Side-chain swaps in a nanobody directed against Toyonsin

The target was Toyonsin from Bacillus, or possibly one domain of it: MINTAWKIIKALQKYGTKAYNVIKKGGQAMYDSFMAAKAKGWTHAAWWLVEHGSTLGTFYDLLKAAGLID

The starting binder was a nanobody (VHH) of 123 residues: QVQLQESGGGLVQAGGSLRLSCTASGRTSSIVIMGWFRQAPGKEREFVATVLVGDGIADYADSVKGRFTISRDNAKNTVYLQMNSLKPEDTAVYYCAAVVPSPNRYAPGKTYWGQGTQVTVSS

A model of the two together, with the target as the first chain:
């Protein structure tokens, strides 16, 4: 089963720098916190996003507006 | 709403192996990721391994890579942690955990925890 958090992760993997620049628009503090979680692995990053709903929602909306996620 | 039951902990000599099991029950269709965490006395609970429900993609803490394997039994809502080449520093209470997303993507999801199972590795 694919969840919203994993869709965000897949967009980052697929689009690279373009997707990272998009989610950075959500704010530096939010971006830095996510990047610290991602350093532990992609499934850990997805877990972290599920627990941090405001970051999850912000990244999803930004990526969707940029056409990088469905 | 989700209950997790661990088993398989115990005392083992350094270099030995153990296999932990965790069975989920209740509203298990909402679980999106499962994993194992551990907590040694006086330390914070730390990530050990996580696996996506469905396609089985997994990640591991650096300290356990190459020694531990997380897997799922597709039929039984059960995850396993195969722990090989155990070291005294692996001694901890091991917790199974499962995360369920909120229907509101701006609200935090919920992590459910098992009761923990003690793993003790003697030198």
């Amino acid at each position: 089963m694919i969840n919203t958090a994993w869709k965000i992760i897949k967009a980052l993997q697929k689009y690279g720098t373009k997707a990272y620049n998009v989610i950075k628009k959500g704010g530096q503090a939010m971006y830095d916190s996510f990047m610290a979680a991602k350093a532990k692995g992609w499934t850990h990053a997805a877990w972290w996003l599920v627990e941090h709903g405001s970051t999850l929602g912000t990244f999803y909306d930004l990526l969707k507006a940029a056409g990088l996620i469905d | 709403q989700v209950q997790l039951q661990e088993s398989g902990g115990g005392l083992v000599q350094a270099g030995g192996s153990l296999r932990l099991s965790c069975t989920a029950s209740g509203r298990t269709s909402s679980i999106v990721i499962m994993g194992w965490f551990r907590q040694a006395p006086g330390k914070e609970r730390e990530f050990v391994a996580t696996v996506l429900v469905g396609d089985g993609i997994a990640d591991y803490a650096d300290s356990v890579k190459g020694r531990f394997t997380i897997s799922r039994d597709n039929a039984k809502n059960t995850v396993y942690l195969q722990m090989n080449s155990l070291k005294p520093e692996d001694t901890a209470v091991y917790y199974c955990a499962a995360v369920v997303p909120s229907p509101n993507r701006y609200a935090p999801g919920k992590t459910y925890w098992g009761q923990g199972t003690q793993v003790t590795v003697s030198s």

The site was largely helical. Target Trp6, Ala46, Trp47 and Val50 offered nonpolar surface, the stretch from Gly41 to Thr43 offered hydrogen-bonding groups, and the site continued past Ser54 and Gly57 to Asp61. All three binder CDRs and some framework residues met this surface. Numbering is sequential along each chain and follows no antibody scheme.

All complexes were modelled, so structures and binding outcomes alike are predictions, not measurements. Each mutant was made from, and compared with, the best design so far, called the parent.

1. Following the swap of Gly109 to Pro in CDR3, the complex showed severely impaired predicted binding. The glycine had formed a main-chain hydrogen bond with target Val50, whereas the mutant could not be placed reliably. Proline lacks an amide hydrogen and restricts the backbone, and either property could have disturbed this close approach.

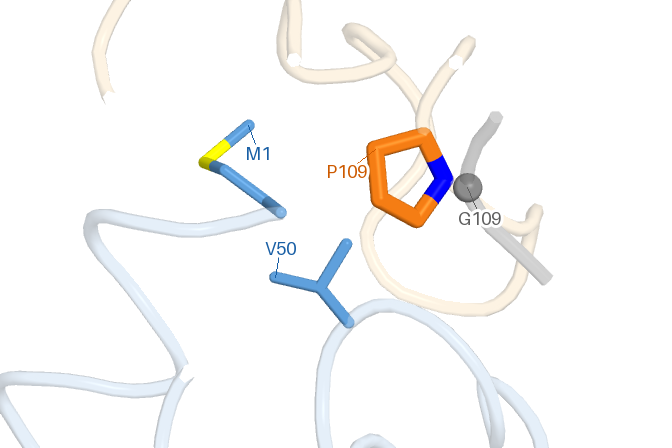
Gly109 to Pro near target Met1 and Val50, with the old side chain in gray, the new one in orange and target residues in blue. Dashes in these pictures mark polar contacts in a single prediction; a bond that most other predictions lack is treated as absent in the text.

2. Carrying Leu52 to Arg in CDR2, the binder was predicted to bind far less well than the parent. Leucine had rested against target Trp6 and Thr43, and no dependable arrangement emerged with arginine. A long, charged side chain was probably ill suited to this mostly nonpolar spot.

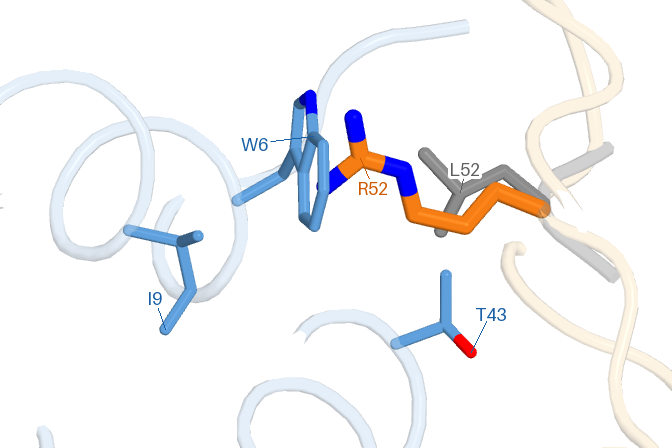
Leu52 to Arg, overlaid on the parent's pose, near target Trp6, Ile9 and Thr43.

3. In the Leu52 to Phe mutant, the predicted interaction was essentially preserved. The ring kept the contacts with target Trp6 and Thr43 and also reached Trp42 and Ala46, while binder Ile57 lost touch with target Thr43. The position evidently had room for a larger hydrophobic group, but the extra contacts brought no clear benefit, and leucine stayed.

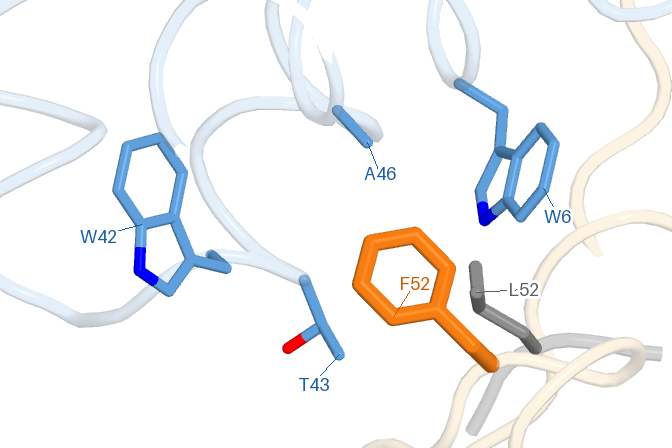
Leu52 to Phe among target Trp6, Trp42, Thr43 and Ala46.

4. Following Val32 to Phe in CDR1, Leu52 to Val in CDR2 and Thr111 to Asp in CDR3, predicted binding fell sharply. The model gave no trustworthy complex. In the parent, Val32 had touched target Met1 and Asn3, Leu52 had met Trp6 and Thr43, and Thr111 had lain against Trp47 while hydrogen bonding to Glu51. Aspartate might have been repelled by that glutamate, but no swap could be blamed individually.

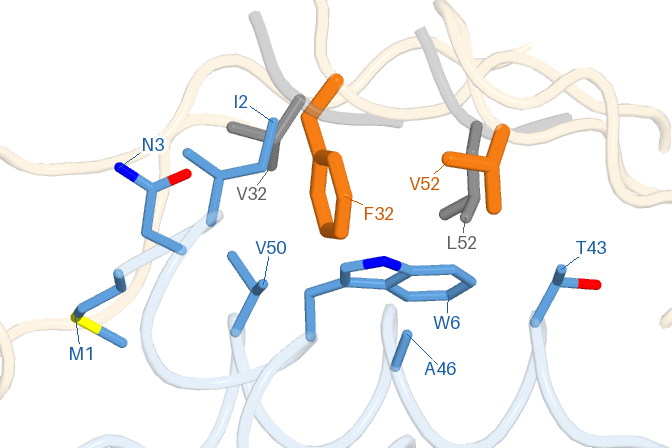
Val32 to Phe and Leu52 to Val, with target residues including Met1, Asn3, Trp6 and Thr43.

5. Carrying Leu52 to Met and Gly109 to Asp, the binder was expected to bind much more weakly than the parent. Its position on the target became uncertain. Methionine is a fairly conservative replacement for leucine, so suspicion fell mainly on the charged side chain added where the binder's backbone had bonded to target Val50, although the swaps were not separated.

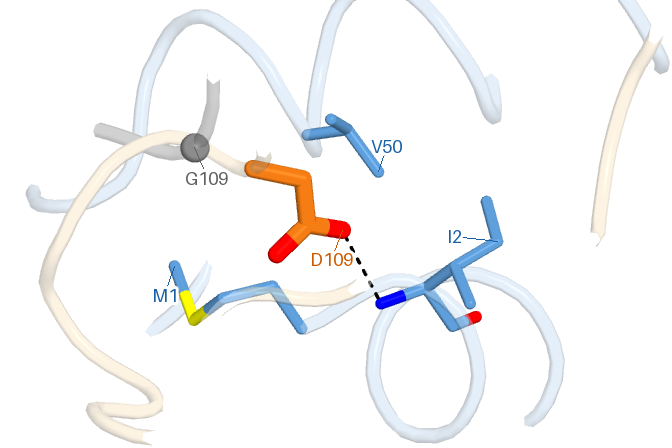
Gly109 to Asp near target Met1, Ile2 and Val50.

6. In the mutant combining Ile33 to Val in CDR1 with Ala58 to His in CDR2, the predicted interaction was strengthened. The shorter valine stayed against target Trp47 but gave up Ala46, and histidine, like alanine, only grazed target Thr43. Elsewhere, binder Val32 reached target Val50 and binder Asp55 formed a salt bridge with target Lys10, while binder Leu52 and Ile57 drew away from target Thr43. The gain may have come from a small resettling of the interface. This mutant became the parent.

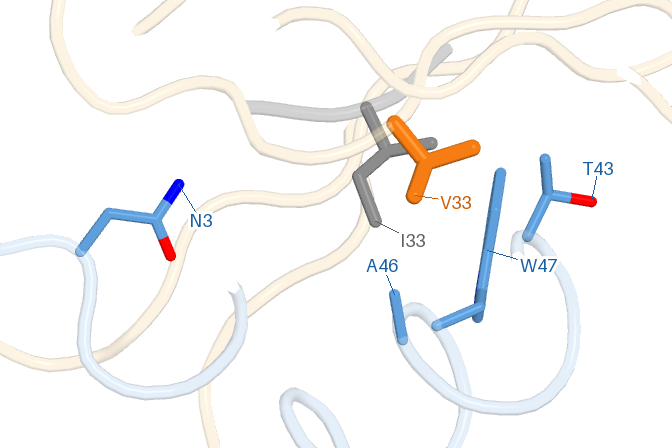
Ile33 to Val beside target Asn3, Thr43, Ala46 and Trp47.

7. Following the CDR3 swaps Ala97 to Ile, Tyr106 to Ile and Pro108 to Ser, the complex showed greatly impaired predicted binding. No convincing binding mode remained. Ala97 had touched target Trp47 and Pro108 had scarcely engaged the target, but Tyr106 had hydrogen bonded to target Ser54, Gly57 and Asp61. Losing its ring and hydroxyl was a plausible cause, though the other swaps might also have reshaped the loop.

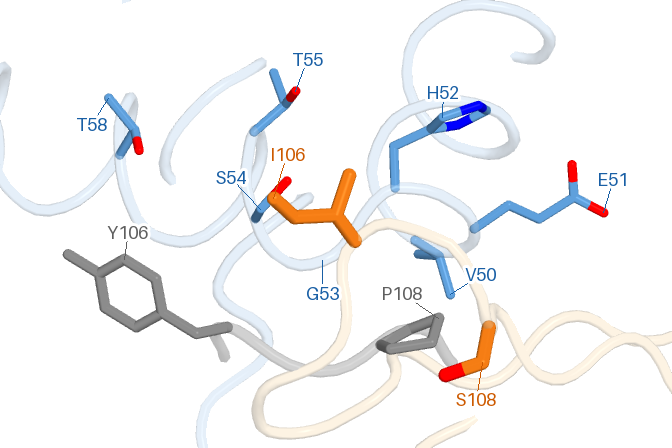
Tyr106 to Ile and Pro108 to Ser, overlaid on the parent's pose, along target Val50 to Thr55 and Thr58.

8. Carrying Val32 to Leu, the binder was about level with the parent in predicted binding. The longer side chain left target Val50 and settled against Trp6 and Ala46. One hydrophobic contact surface seemed to have been traded for another of similar worth, and the parent was kept.

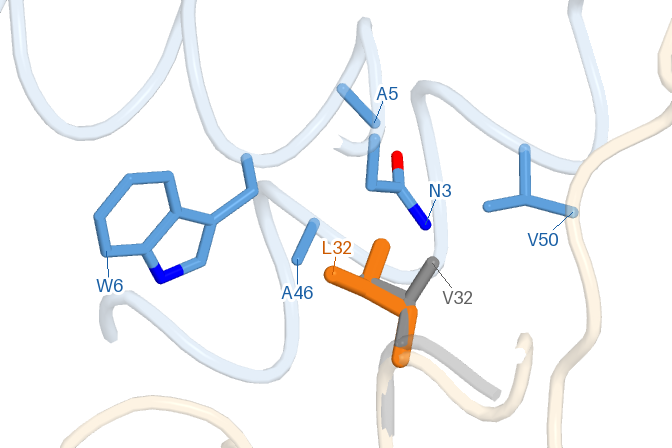
Val32 to Leu near target Trp6, Ala46 and Val50.

9. In the mutant with Asp59 to Ala in CDR2, the predicted interaction was drastically weakened. Aspartate had hydrogen bonded to the backbone of target Trp42 and Thr43 and to the Thr43 side chain, while touching Gly41 and His44. Alanine can make no such side-chain bonds, and the mutant had no well-defined position. Carboxylates suit the exposed amides at the start of a helix, and this one probably served as an anchor.

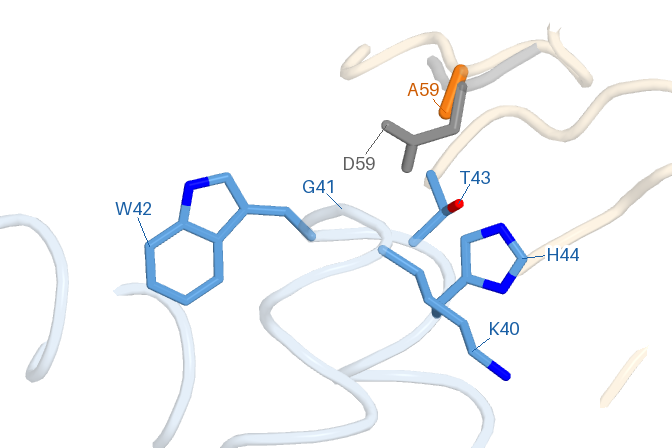
Asp59 to Ala, overlaid on the parent's pose, facing target Lys40 to His44.

10. Following His58 to Ala, which restored the original residue, the complex showed improved predicted binding. Either residue merely brushed target Thr43, and the recovered contact of binder Leu52 with that threonine offered only a partial explanation. This mutant became the parent. It differed from the start only by Ile33 to Val, which identified that swap as the useful part of mutant 6.

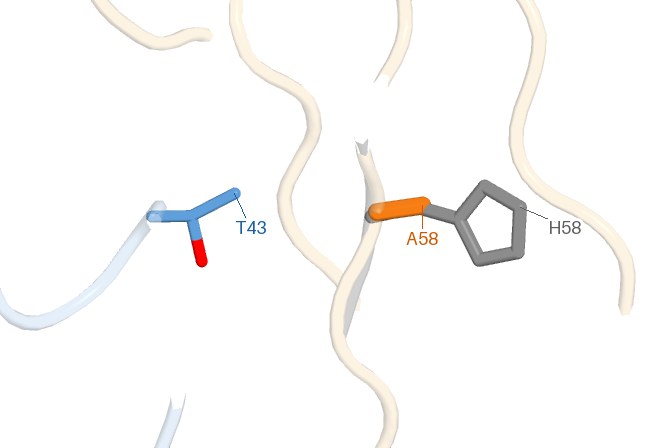
His58 to Ala beside target Thr43.

11. Carrying Asp59 to Glu and Tyr106 to Leu, the binder was predicted to be far weaker than the parent. Glutamate kept the hydrogen bonds to target Trp42 and Thr43, though not the contact with His44. Leucine merely touched target Ser54, forfeiting the tyrosine's bonds to Ser54, Gly57 and Asp61, and binder Ala97 came away from target Trp47. The contacts pointed chiefly to the missing tyrosine, without clearing the longer acid.

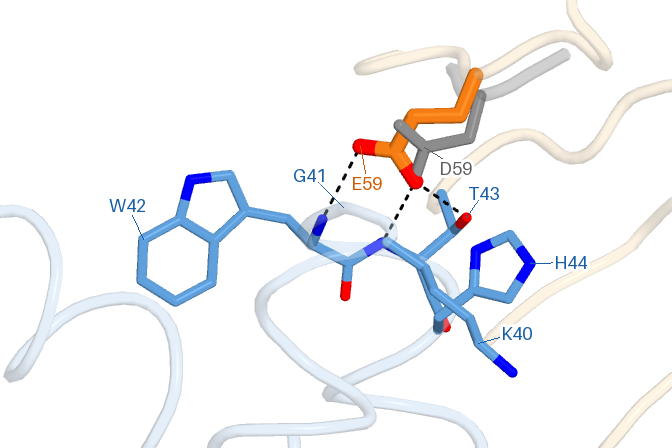
Asp59 to Glu opposite target Lys40 to His44.

12. In the Val32 to His mutant, the predicted interaction was weakened. Histidine stayed in touch with target Val50 and added hydrogen bonds to Asn3 and the backbone of Thr4, while binder Leu52 lost target Thr43. The contacts did not readily explain the decline, although exposed polar bonds may do little more than replace bonds to water.

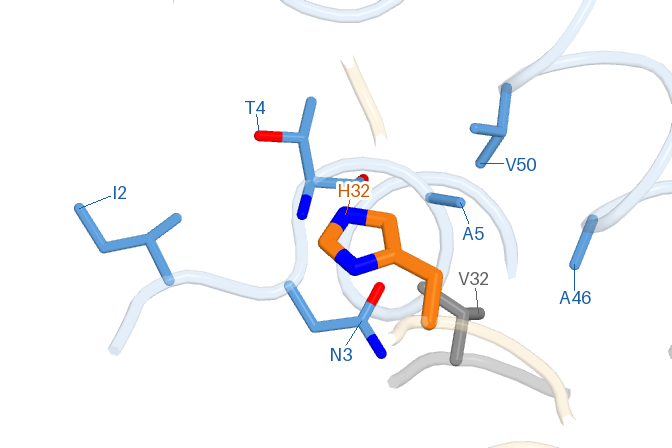
Val32 to His near target Asn3, Thr4 and Val50.

13. Following Val100 to Ala, Lys110 to Ala and Thr111 to Asp, all in CDR3, predicted binding was heavily impaired. The model could not settle on a complex. Val100 and Lys110 had only skimmed target Val50, whereas Thr111 had rested on Trp47. As in mutant 4, an acid near target Trp47 and Glu51 was a reasonable suspect, but it was again accompanied by other swaps.

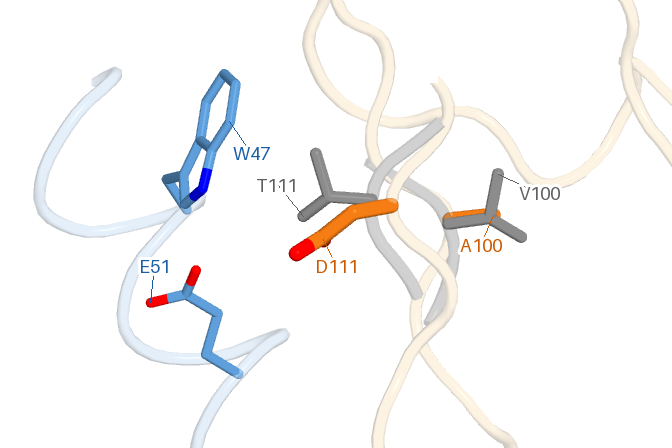
Thr111 to Asp and Val100 to Ala, overlaid on the parent's pose, with target Trp47 and Glu51.

14. Carrying Leu52 to Lys and Asp59 to Asn, the binder fell far below the parent in expected binding. No reliable placement was found. Lysine put a charge where leucine had touched target Thr43, recalling the arginine of mutant 2, and asparagine removed the charge from the group bonded to target Trp42 and Thr43. Either could have sufficed.

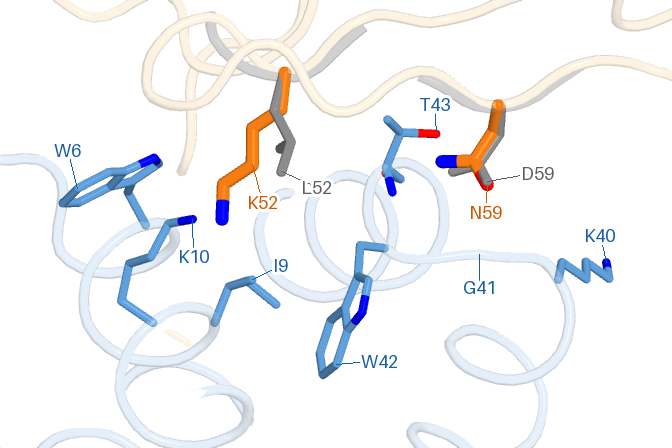
Asp59 to Asn and Leu52 to Lys, overlaid on the parent's pose, near target Trp6, Lys10, Trp42 and Thr43.

15. In the mutant with Val33 to Phe and Gly109 to Tyr, the predicted interaction was greatly weakened. Aromatic rings replaced small residues that had lain against target Trp47 and Val50, respectively, and the complex became ill defined. Crowding at either position seemed likely, consistent with the earlier benefit of shortening residue 33 and the poor results of other mutants lacking Gly109.

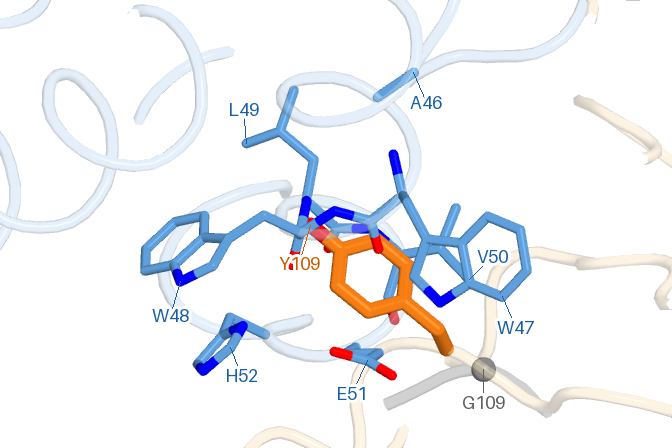
Gly109 to Tyr, overlaid on the parent's pose, against target Ala46 to His52.

16. Following Val32 to Asn, Asp59 to Ser and Pro108 to Tyr, the complex showed much poorer predicted binding. The binder had no credible position. Serine was probably unable to reproduce the aspartate's bonds to target Trp42 and Thr43, although a polar residue next to target Val50 and a bulky replacement for the peripheral proline could also have contributed.

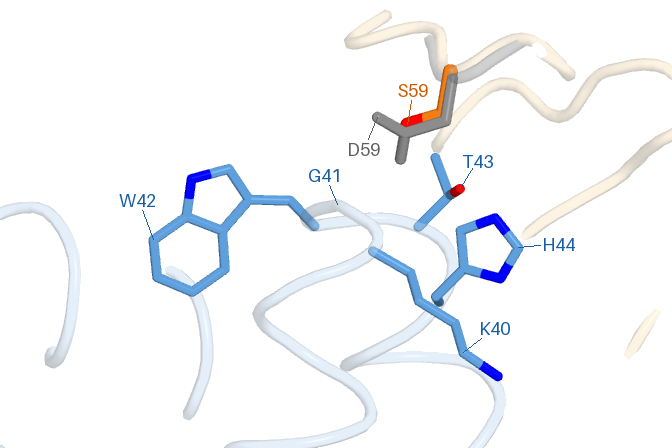
Asp59 to Ser, overlaid on the parent's pose, facing target Lys40 to His44.

17. Carrying Leu52 to Val and Ile57 to Val in CDR2, the binder was impaired in predicted binding relative to the parent. Both valines touched target Trp6 and Thr43, but residue 57 gave up target Trp42, binder Thr50 no longer nestled against target Thr43, and binder Asp59 lost target His44. New hydrogen bonds from binder Asp55 and Thr111 did not compensate. The shorter side chains may have loosened the fit around the aspartate anchor.

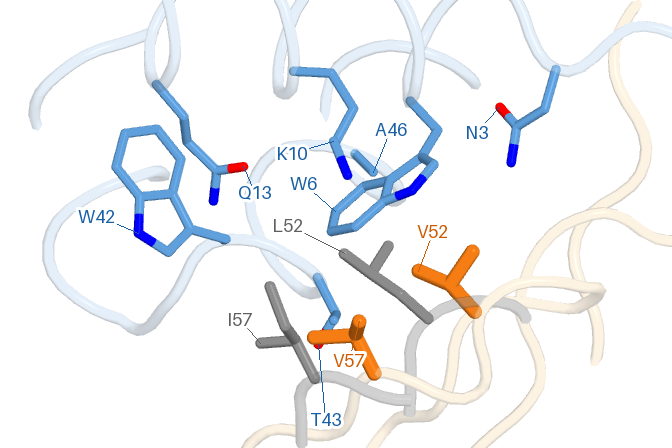
Leu52 to Val and Ile57 to Val near target Trp6, Trp42 and Thr43.

18. In the mutant combining Val32 to Leu with the CDR3 swaps Ala97 to Leu and Arg105 to Lys, the predicted interaction was strengthened. Leu32 again moved from target Val50 to Trp6 and Ala46. Leu97 presented a larger side chain to target Trp47, which binder Val33 and Thr50 ceased to touch and to which binder Thr111 now hydrogen bonded. Lys105 retained the arginine's contacts with target Thr4, Gly57 and Tyr60 and its salt bridge with Asp61. Leu32 alone had been neutral in an earlier parent, so better coverage of the Trp47 ring was a plausible explanation, but no swap could be credited separately. All three were kept.

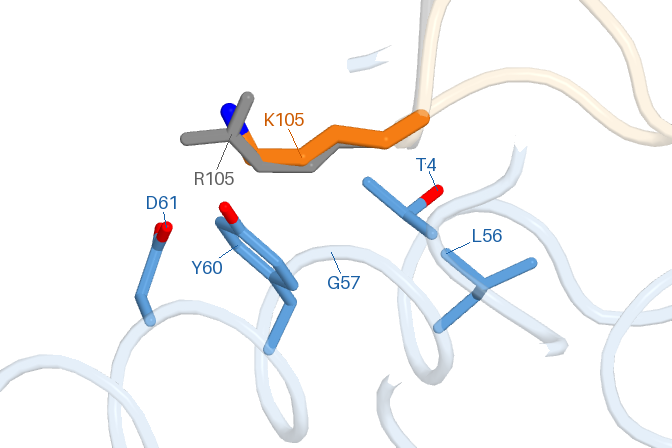
Arg105 to Lys with target Thr4, Gly57, Tyr60 and Asp61.

Mutant 18 was the best design overall, carrying Val32 to Leu, Ile33 to Val, Ala97 to Leu and Arg105 to Lys. Its interface was modelled with confidence, and its predicted binding was far better than that of the start.

Its sequence was: QVQLQESGGGLVQAGGSLRLSCTASGRTSSILVMGWFRQAPGKEREFVATVLVGDGIADYADSVKGRFTISRDNAKNTVYLQMNSLKPEDTAVYYCLAVVPSPNKYAPGKTYWGQGTQVTVSS

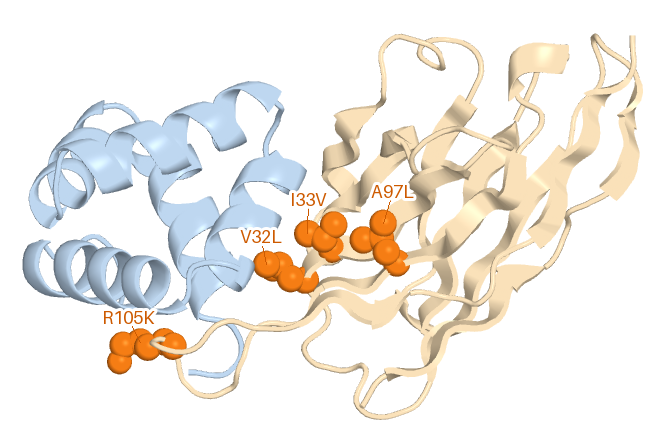
The final complex, with the target in pale blue, the binder in pale orange and side chains differing from the start as orange spheres.

The predictions favored a binder that covered the target's nonpolar surface and held polar anchors on either side. These were Asp59, bonded to target Trp42 and Thr43, and Tyr106, bonded to target Ser54 and Asp61, with a basic residue at binder position 105 also pairing with that target aspartate. Between them, Gly109 let the binder's backbone meet target Val50, while binder Phe37, Leu97, Val99 and Thr111 surrounded target Trp47. Valine was preferred to isoleucine at binder position 33, valine or leucine suited 32, leucine or phenylalanine suited 52, and alanine was preferred to histidine at 58.

The predictions argued against removing the Asp59 carboxylate, replacing Gly109, or placing a positive charge at binder position 52 or histidine at 32. With less certainty, since these swaps came only in combinations, they also disfavored replacing Tyr106, an acid at 111, a ring at 33 and shortening both 52 and 57.